# Editing a nanobody against a Mor transcription activator domain protein

The target is a Mor transcription activator domain protein from Clostridia.

Target sequence: MDNIKIQDLQGEQRQIAETIGLEAYLKLVKIYGGTNIYIAKIDKLLSIKRDEEIVKRFNGYNFKSLANQYRLSERAVREIINRENSRILNQQLSFFDDS

Starting nanobody, numbered sequentially along the chain: EVQLVESGGGLVQPGGSLRLSCAASGRSFYVYVMAWFRQAPGQEREFVAGITGFGGTTLYADSVRGRFTNSRDNSKNTLYLQMNSLRAEDTAVYYCAAVRLGSSSSRFGASGWDYWGQGTLVTVSS

Structure prediction before any mutation:
């Protein structure tokens, strides 16, 4: 791979290498070459941090306040909190299903 | 931040029923994922049942599935375990446990739960 240059790449592959650098691109080829991967949208990545904050700030009652502060519906806030509740229980699932 | 007190244990014959209660004191009962654990003599504590903060989802150990029902009444800050069709192997001290929503604990088993009650003894004997 050390002999591969950006000029050897074409189309979308070259555009990716120009964007992130050739060295980083070749690491993607080594790990994911020949596969399809989805590159997440920035909005989805940012929502991870937002949802963590919402869960930490939840006090048992403040659904409306959190919905207003984060510009979400109350339903969306409830779904975020319920997902975190389920995550905690599901983390224990393999241990408790071993019987 | 939360204190838990179990009650309702006792002596019961095989096939009988008991209802355990776990009274929670402190703030924000809704922010806790709650569980029941039990410990038989000479054994480690084992998970029995868990329930989400709003009571929407429950999980059960295979040994109790279909016989035990875990529920919570958030207006009374109380967790319940209805135990039916009891067997001798259900004999144990039963503990109520809680962990705050948003905890990033990756600790497996009982060490992943931060708050515990004193326990209530259930004895199933003919």
């Amino acid at each position: 791979m050390d002999n591969i240059k950006i000029q050897d790449l074409q189309g979308e592959q070259r555009q990716i290498a120009e964007t992130i650098g050739l060295e980083a691109y070749l690491k993607l080829v080594k790990i994911y070459g020949g596969t399809n991967i989805y590159i997440a949208k920035i909005d989805k990545l940012l929502s991870i941090k937002r949802d963590e904050e919402i869960v930490k700030r939840f006090n048992g009652y403040n659904f409306k306040s959190l919905a207003n502060q984060y510009r979400l519906s109350e339903r969306a806030v409830r779904e975020i909190i319920n997902r975190e509740n389920s995550r905690i229980l599901n983390q224990q699932l393999s241990f408790f299903d071993d019987s | 931040e939360v204190q838990l007190v179990e009650s309702g244990g006792g002596l019961v014959q095989p096939g009988g029923s008991l209802r355990l209660s776990c009274a929670a004191s402190g703030r924000s009962f809704y922010v806790y994922v709650m569980a029941w654990f039990r410990q038989a003599p000479g054994q480690e504590r084992e998970f029995v049942a868990g329930i989400t903060g709003f009571g929407g989802t429950t999980l059960y150990a295979d040994s109790v599935r279909g016989r035990f029902t875990n529920s919570r009444d958030n207006s009374k800050n109380t967790l319940y375990l209805q135990m039916n069709s009891l067997r001798a192997e259900d004999t144990a001290v039963y503990y109520c446990a809680a962990v705050r929503l948003g905890s990033s604990s990756s600790r497996f088993g009982a060490s992943g739960w931060d708050y515990w009650g004193q326990g209530t003894l259930v004895t199933v004997s003919s």

All structures and effects described here are computed with a structure prediction model rather than measured, and real binding may differ.

## Design 1: G102R

G102R puts a long, charged side chain into the nanobody's CDR3. The starting design has no reliable placement on the target, so the glycine has no contacts to assign. Predicted affinity decreases. The variant cannot be placed either, which leaves the cause open, though the loop may need glycine's flexibility.

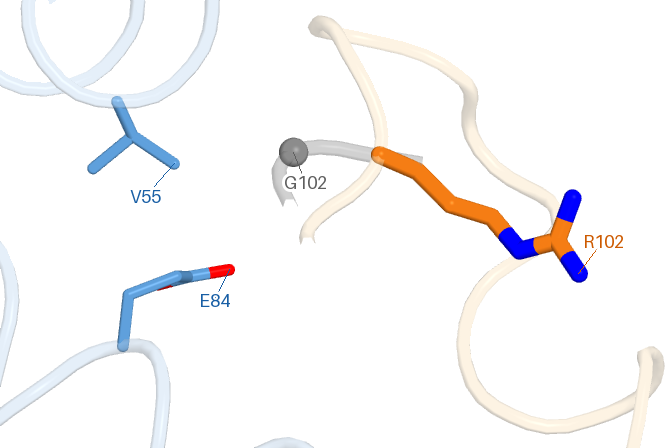
G102R near target V55 and E84, with the old residue in gray, the new one in orange and the target's residues in blue. Only one of the repeated predictions is pictured each time, with dashes for its possible hydrogen bonds; the text counts only contacts that most of the models share.

## Design 2: G109A

G109A adds a methyl group to another CDR3 glycine, again with no known partner. This is expected to reduce affinity. The binding mode stays uncertain, so I can only suggest that alanine restricts a backbone shape the loop uses.

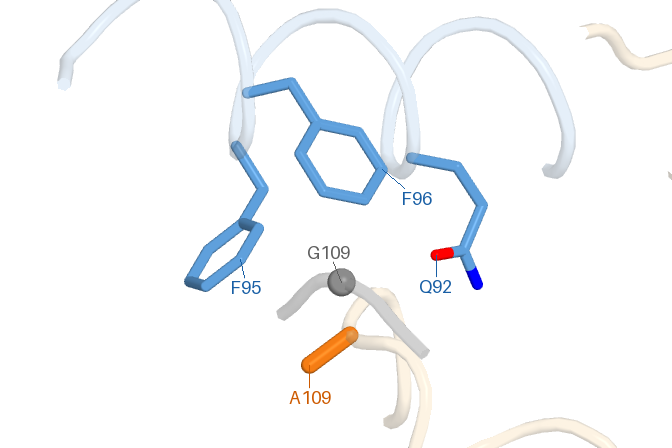
G109A with target Q92, F95 and F96.

## Design 3: L59E

L59E trades a CDR2 leucine, whose contacts are undefined, for an acid. Predicted affinity is essentially unchanged, and the starting sequence remains the best design so far. With neither version docked convincingly, this says little about the position.

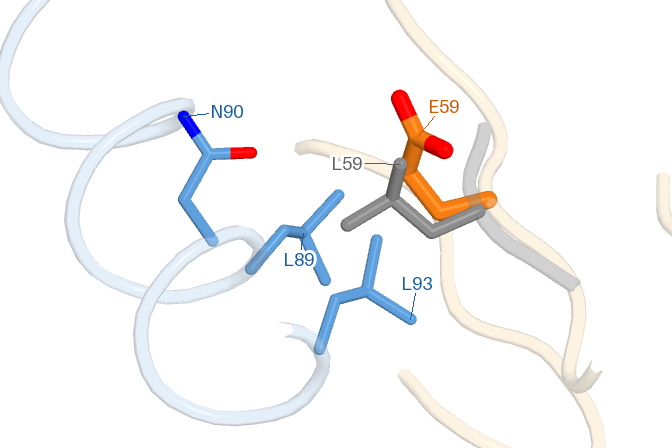
L59E with target L89, N90 and L93.

## Design 4: Y30R

Y30R replaces a CDR1 tyrosine that has no assignable contacts. The edit is predicted to strengthen binding, and this becomes the best design so far.

The nanobody now settles into a defined position. Its R30 lies against G60 and Y61 in a target loop and hydrogen bonds to the G60 backbone. Arginine probably suits this spot because its long stem can rest on the loop while its guanidinium group donates to an exposed carbonyl.

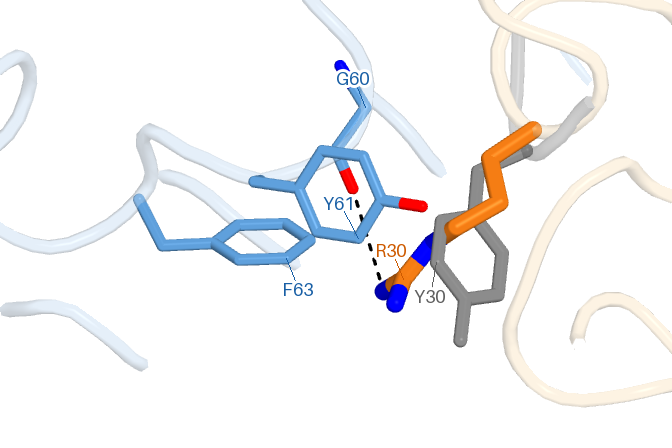
Y30R with target G60, Y61 and F63.

## Design 5: F108N+W113Y

Both edits change CDR3 aromatics. Binder F108 grazes target Q91, Q92 and S94, while W113 rests on target L89 and Q92 and hydrogen bonds to the latter. Expected affinity holds about level, and the pair is not kept.

N108 brushes target Q91 and S94, and Y113 keeps only the packing against Q92. The tryptophan's hydrogen bond therefore looks dispensable.

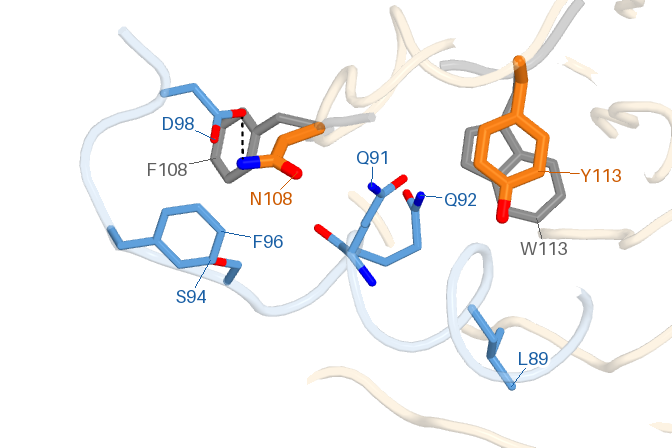
F108N+W113Y with target L89, Q91, Q92 and S94.

## Design 6: R30K+G102S

R30K changes the arginine that holds target G60 and Y61, and G102S changes a glycine lying lightly against target V55, E84 and I88. Together they are predicted to weaken binding.

The defined placement is lost. Lysine keeps the charge but lacks arginine's flat array of donors, and serine may constrain CDR3. Either could be responsible.

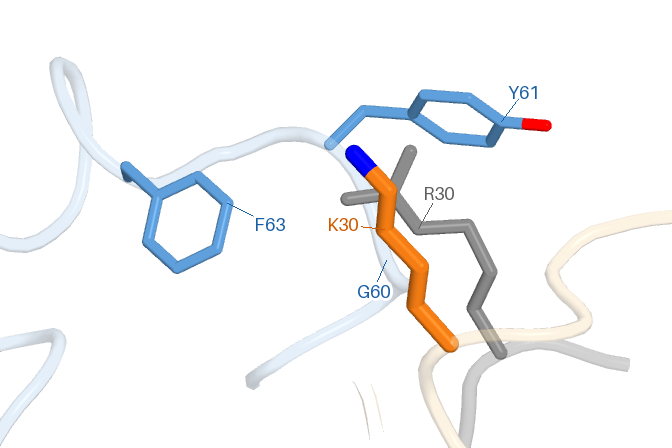
R30K with target G60, Y61 and F63.

## Design 7: G50D+R107I

Binder G50, in CDR2, is just within reach of target L89, and R107, in CDR3, leans on target Q91. With G50D+R107I, predicted affinity decreases sharply.

The model no longer docks the nanobody with any certainty. An aspartate confined beside a leucine would be costly to strip of water, although the loss of the arginine could matter too.

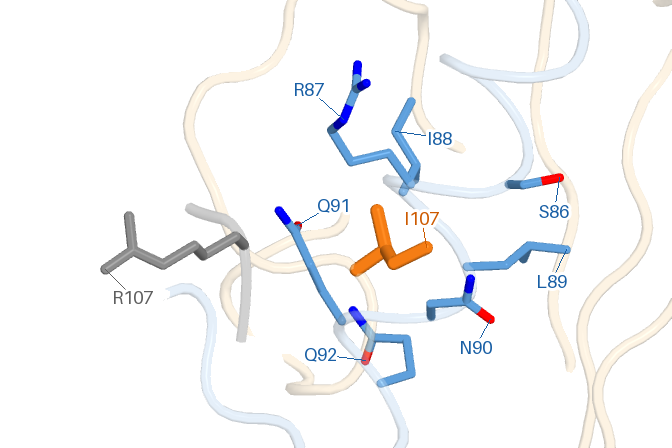
R107I laid onto the earlier design's pose, with the target's S86 to Q92 stretch.

## Design 8: R30Y+F54L

R30Y restores tyrosine in place of the arginine at target G60 and Y61. F54L shrinks a CDR2 ring nestled among target F58, F63, I81 and N82. The combination is expected to reduce affinity.

No dependable binding mode remains. Undoing the gain of design 4 could account for that alone, so leucine at 54 cannot be judged here.

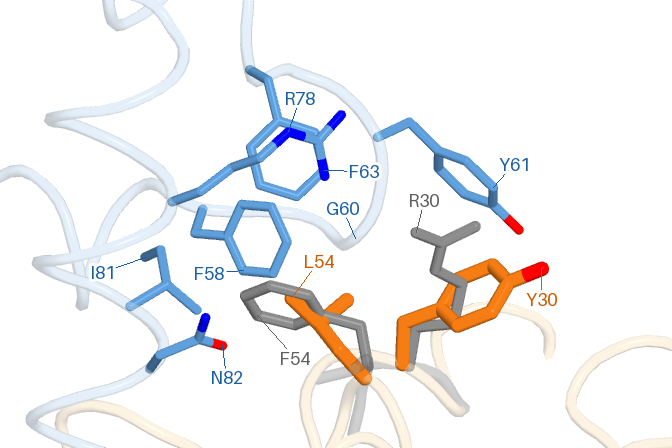
R30Y+F54L with target F58, G60, Y61, F63, I81 and N82.

## Design 9: R30Y+F108N

The same reversion, removing the arginine from target G60 and Y61, now accompanies an edit to binder F108, which skims target Q91, Q92 and S94. Predicted affinity decreases.

The placement again becomes uncertain. Since F108N was tolerated as part of design 5, the tyrosine is the likelier cause.

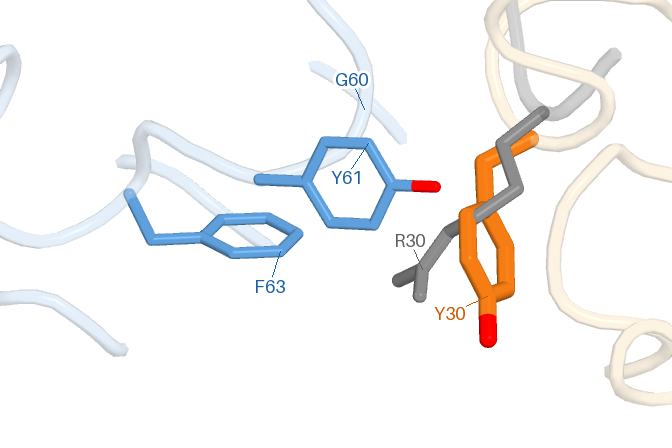
R30Y with target G60, Y61 and F63.

## Design 10: F54Y

F54Y adds a hydroxyl to the ring that sits among target F58, F63, I81 and N82. There is no appreciable change in predicted affinity, so phenylalanine stays.

Y54 keeps target F63, reaches R78 and makes a backbone hydrogen bond to N85, but leaves F58, I81 and N82. Binder T52 also meets target L89. The new contacts seem to offset the lost hydrophobic ones.

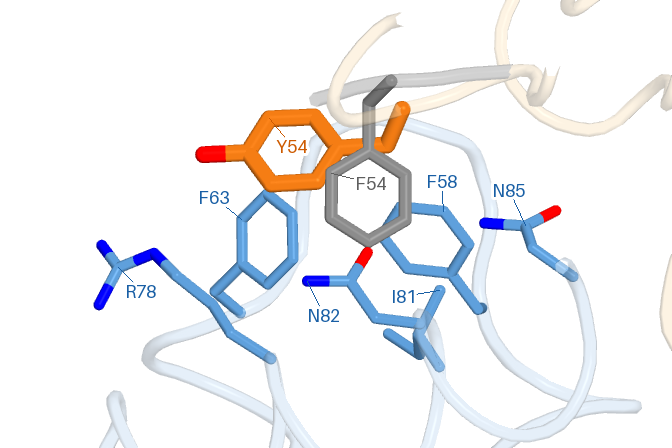
F54Y with target F58, F63, R78, I81, N82 and N85.

## Design 11: V33Y+F54P

Binder V33, in CDR1, fits against N85, I88 and L89 on a target helix, and F54 occupies the patch around target F58, F63 and I81. V33Y+F54P is predicted to weaken binding greatly.

The complex loses its defined arrangement. Tyrosine may be too large for the valine's space, while proline removes the aromatic ring and restricts the CDR2 backbone. Their effects cannot be separated.

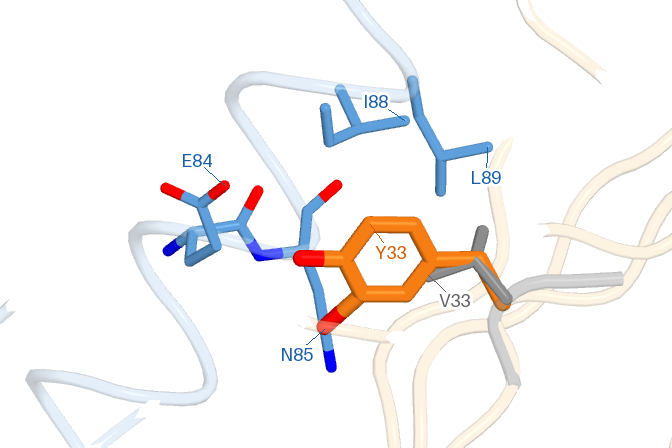
V33Y with target E84, N85, I88 and L89.

## Design 12: V33D+F54W

Here the valine against target N85, I88 and L89 becomes an acid, and the ring beside target F58, F63 and I81 grows. Affinity is expected to fall.

Again the nanobody has no trustworthy position. A charge beside the target's isoleucine and leucine is a plausible penalty, but tryptophan might also crowd its site.

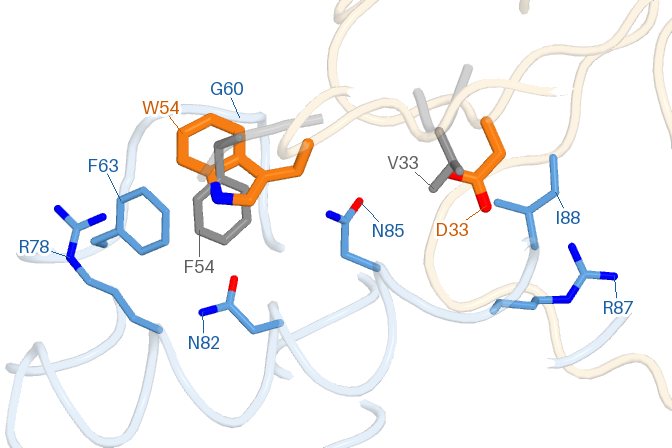
V33D+F54W with target F63, R78, N82, N85 and I88.

## Design 13: F54H+L101M

F54H makes the ring at target F58, F63, I81 and N82 smaller and more polar. L101M alters a CDR3 leucine touching target V55, F58, I81, E84 and N85. Predicted affinity hardly moves, and neither edit is carried forward.

H54 only grazes target N82, while M101 retains V55, F58 and I81. Binder G102 gains a backbone hydrogen bond to target E84, and W113 loses its bond to Q92. Phenylalanine at 54 appears replaceable, at least with a hydrophobic residue at 101 covering part of the same patch.

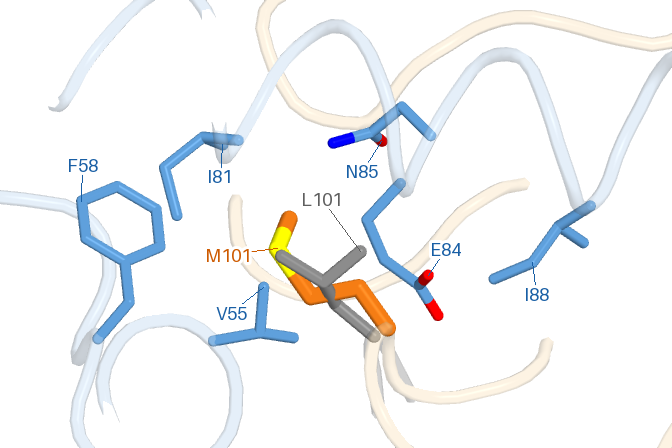
L101M with target V55, F58, I81, E84 and N85.

## Design 14: R30L+G50P

R30L removes the arginine bonded to target G60 and resting on Y61, and G50P replaces the glycine at the edge of target L89. The pair is predicted to leave binding about as it was, and is not adopted.

L30 touches only target G60, but binder P50 and T52 now meet target L89 as binder L59 leaves it. Binder G102 and S103 gain backbone hydrogen bonds to target E84 and R87, respectively. Arginine at 30 is thus not indispensable, perhaps because gains along the helix compensate.

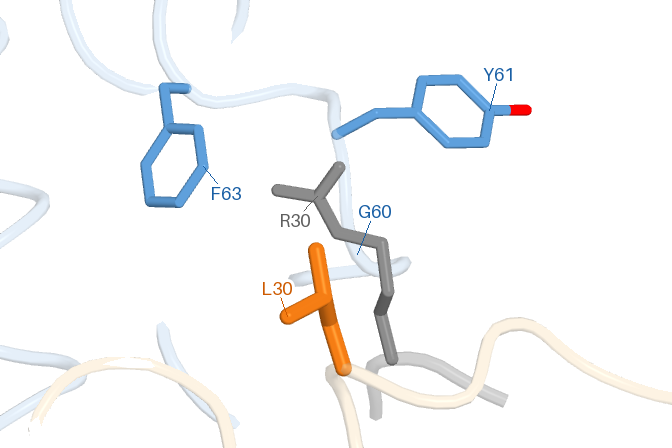
R30L with target G60, Y61 and F63.

## Design 15: S28Q+T52D

Binder S28, in CDR1, makes glancing contact with target N59, and T52, in CDR2, sits against target N85. With S28Q+T52D, predicted affinity increases substantially, giving a new best design so far.

The longer Q28 rests more fully on target N59, while D52 stays against N85. Elsewhere, binder T57 reaches target L89, R100 hydrogen bonds to the target's V55 backbone, and the G102 backbone bonds to target E84. Binder F54 loses target N82, and W113 loses its bond to Q92. The gain may come from a broader reseating of the loops, and this design cannot divide it between the edits.

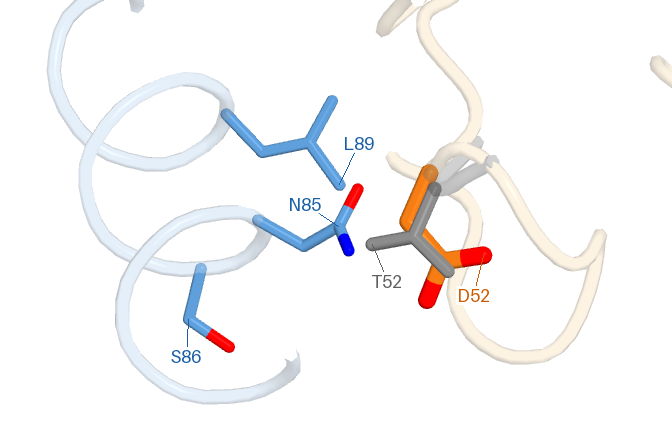
T52D with target N85, S86 and L89.

## Design 16: V31T+T57R

V31T gives a hydroxyl to a CDR1 residue lying on target F58 and N59. T57R lengthens a CDR2 residue touching target L89. The edits are expected to enhance affinity, and both join the best design so far.

T31 keeps the valine's contacts. R57 still lies along target L89 and adds hydrogen bonds to S86 and N90. The binder's G109 backbone also bonds to target Q92, while F108 leaves Q91. Arginine's reach across the helix is the more visible explanation, but neither edit is tested alone.

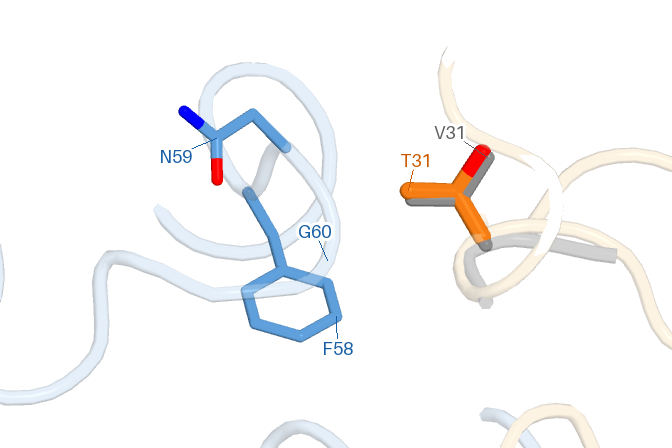
V31T with target F58, N59 and G60.

## Design 17: D52T

D52T returns the aspartate against target N85 to threonine. On its own, this is predicted to weaken binding, so D52 stays.

T52 touches the same asparagine. Binder R57 loses its packing on target L89, while binder F54, L59 and F108 pick up target N82, L89 and Q91, respectively. The comparison supports a real contribution from aspartate in the model, though the contacts do not explain it. It may help position the neighboring R57.

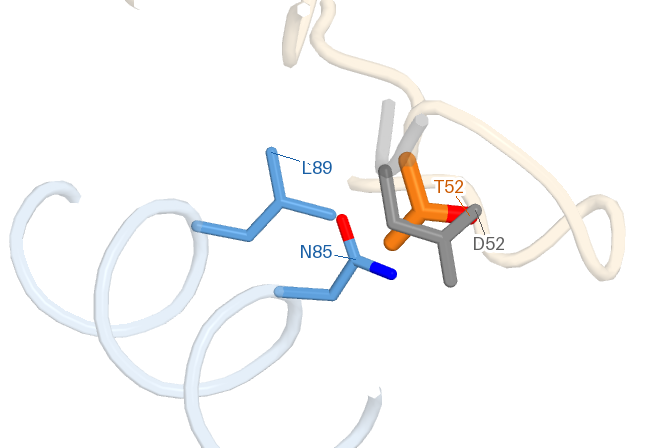
D52T with target N85 and L89.

## Design 18: L101D+S105K

In CDR3, L101 lies against target F58, E84 and N85, and S105 just reaches target Q91. L101D+S105K brings a large decrease in predicted affinity.

The nanobody can no longer be placed reliably. I suspect the aspartate, which removes hydrophobic cover from target F58 and puts a negative charge beside E84, whereas methionine was tolerated in design 13. The lysine may also contribute.

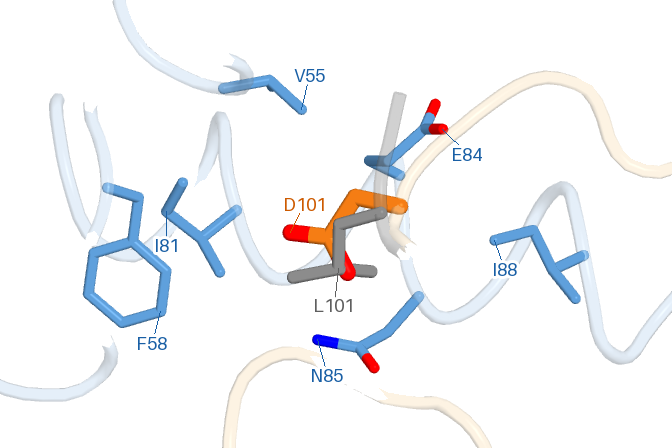
L101D laid onto the earlier design's pose, with target V55, F58, I81, E84 and N85.

## Design 19: I51Q

I51Q makes a CDR2 isoleucine polar, at a position only marginally in contact with target L89. This is expected to reduce affinity severely.

Q51 has the same slight contact. Binder R57 loses its packing on target L89, which binder L59 now touches, and the bond from the G109 backbone to target Q92 disappears. Isoleucine here usually points into the nanobody's core, so glutamine may disturb the support beneath CDR2.

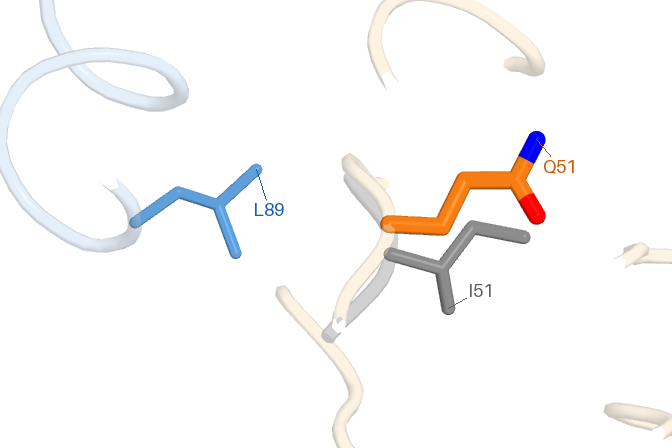
I51Q with target L89.

## What the predictions favor

The best overall is design 16, which carries S28Q+Y30R+V31T+T52D+T57R. Its predicted affinity is far above that of the start, although the modelled interface is only moderately certain.

Its sequence: EVQLVESGGGLVQPGGSLRLSCAASGRQFRTYVMAWFRQAPGQEREFVAGIDGFGGRTLYADSVRGRFTNSRDNSKNTLYLQMNSLRAEDTAVYYCAAVRLGSSSSRFGASGWDYWGQGTLVTVSS

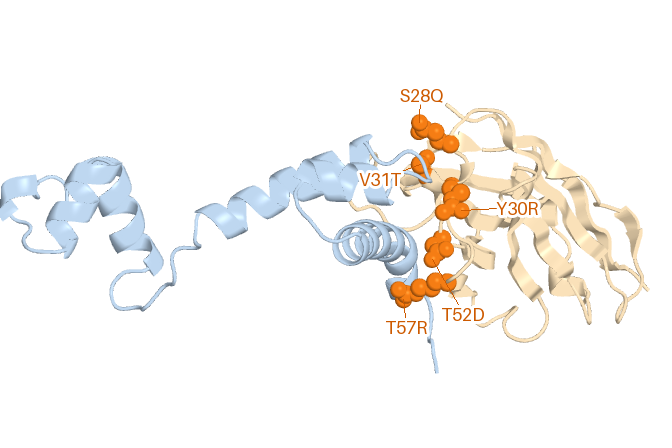
The whole final complex, with the target in pale blue, the nanobody in pale orange and the side chains that differ from the start as orange spheres.

At the target's F58 to Y61 loop, the predictions favor arginine at binder position 30, bonding to the G60 backbone. Binder Q28 and T31 lie against target N59, and R100 bonds to the F58 backbone. The nearby hydrophobic patch of target F58, F63 and I81 is covered by binder F54 and L101. Position 54 accepts tyrosine, and histidine at 54 is tolerated together with methionine at 101.

Along the target helix, the model favors compact hydrophobic side chains near I88 and L89, such as binder V33 and V99, with W113 also resting on I88. The helix's polar residues take polar partners: binder D52 against N85, R57 at S86 and N90, and the backbones of G53, G102 and G109 at N85, E84 and Q92. Further along, binder F47 and L59 meet target Q92, and R65 forms a salt bridge with target D98.

The clearest things to avoid are those that lower predicted affinity on their own: tyrosine in place of R30, threonine in place of D52, glutamine in place of I51 and, on the starting sequence, arginine at 102 or alanine at 109. Acids at binder positions 33, 50 and 101, and tyrosine at 33 or proline at 54, also look unfavorable, though that evidence comes only from paired edits.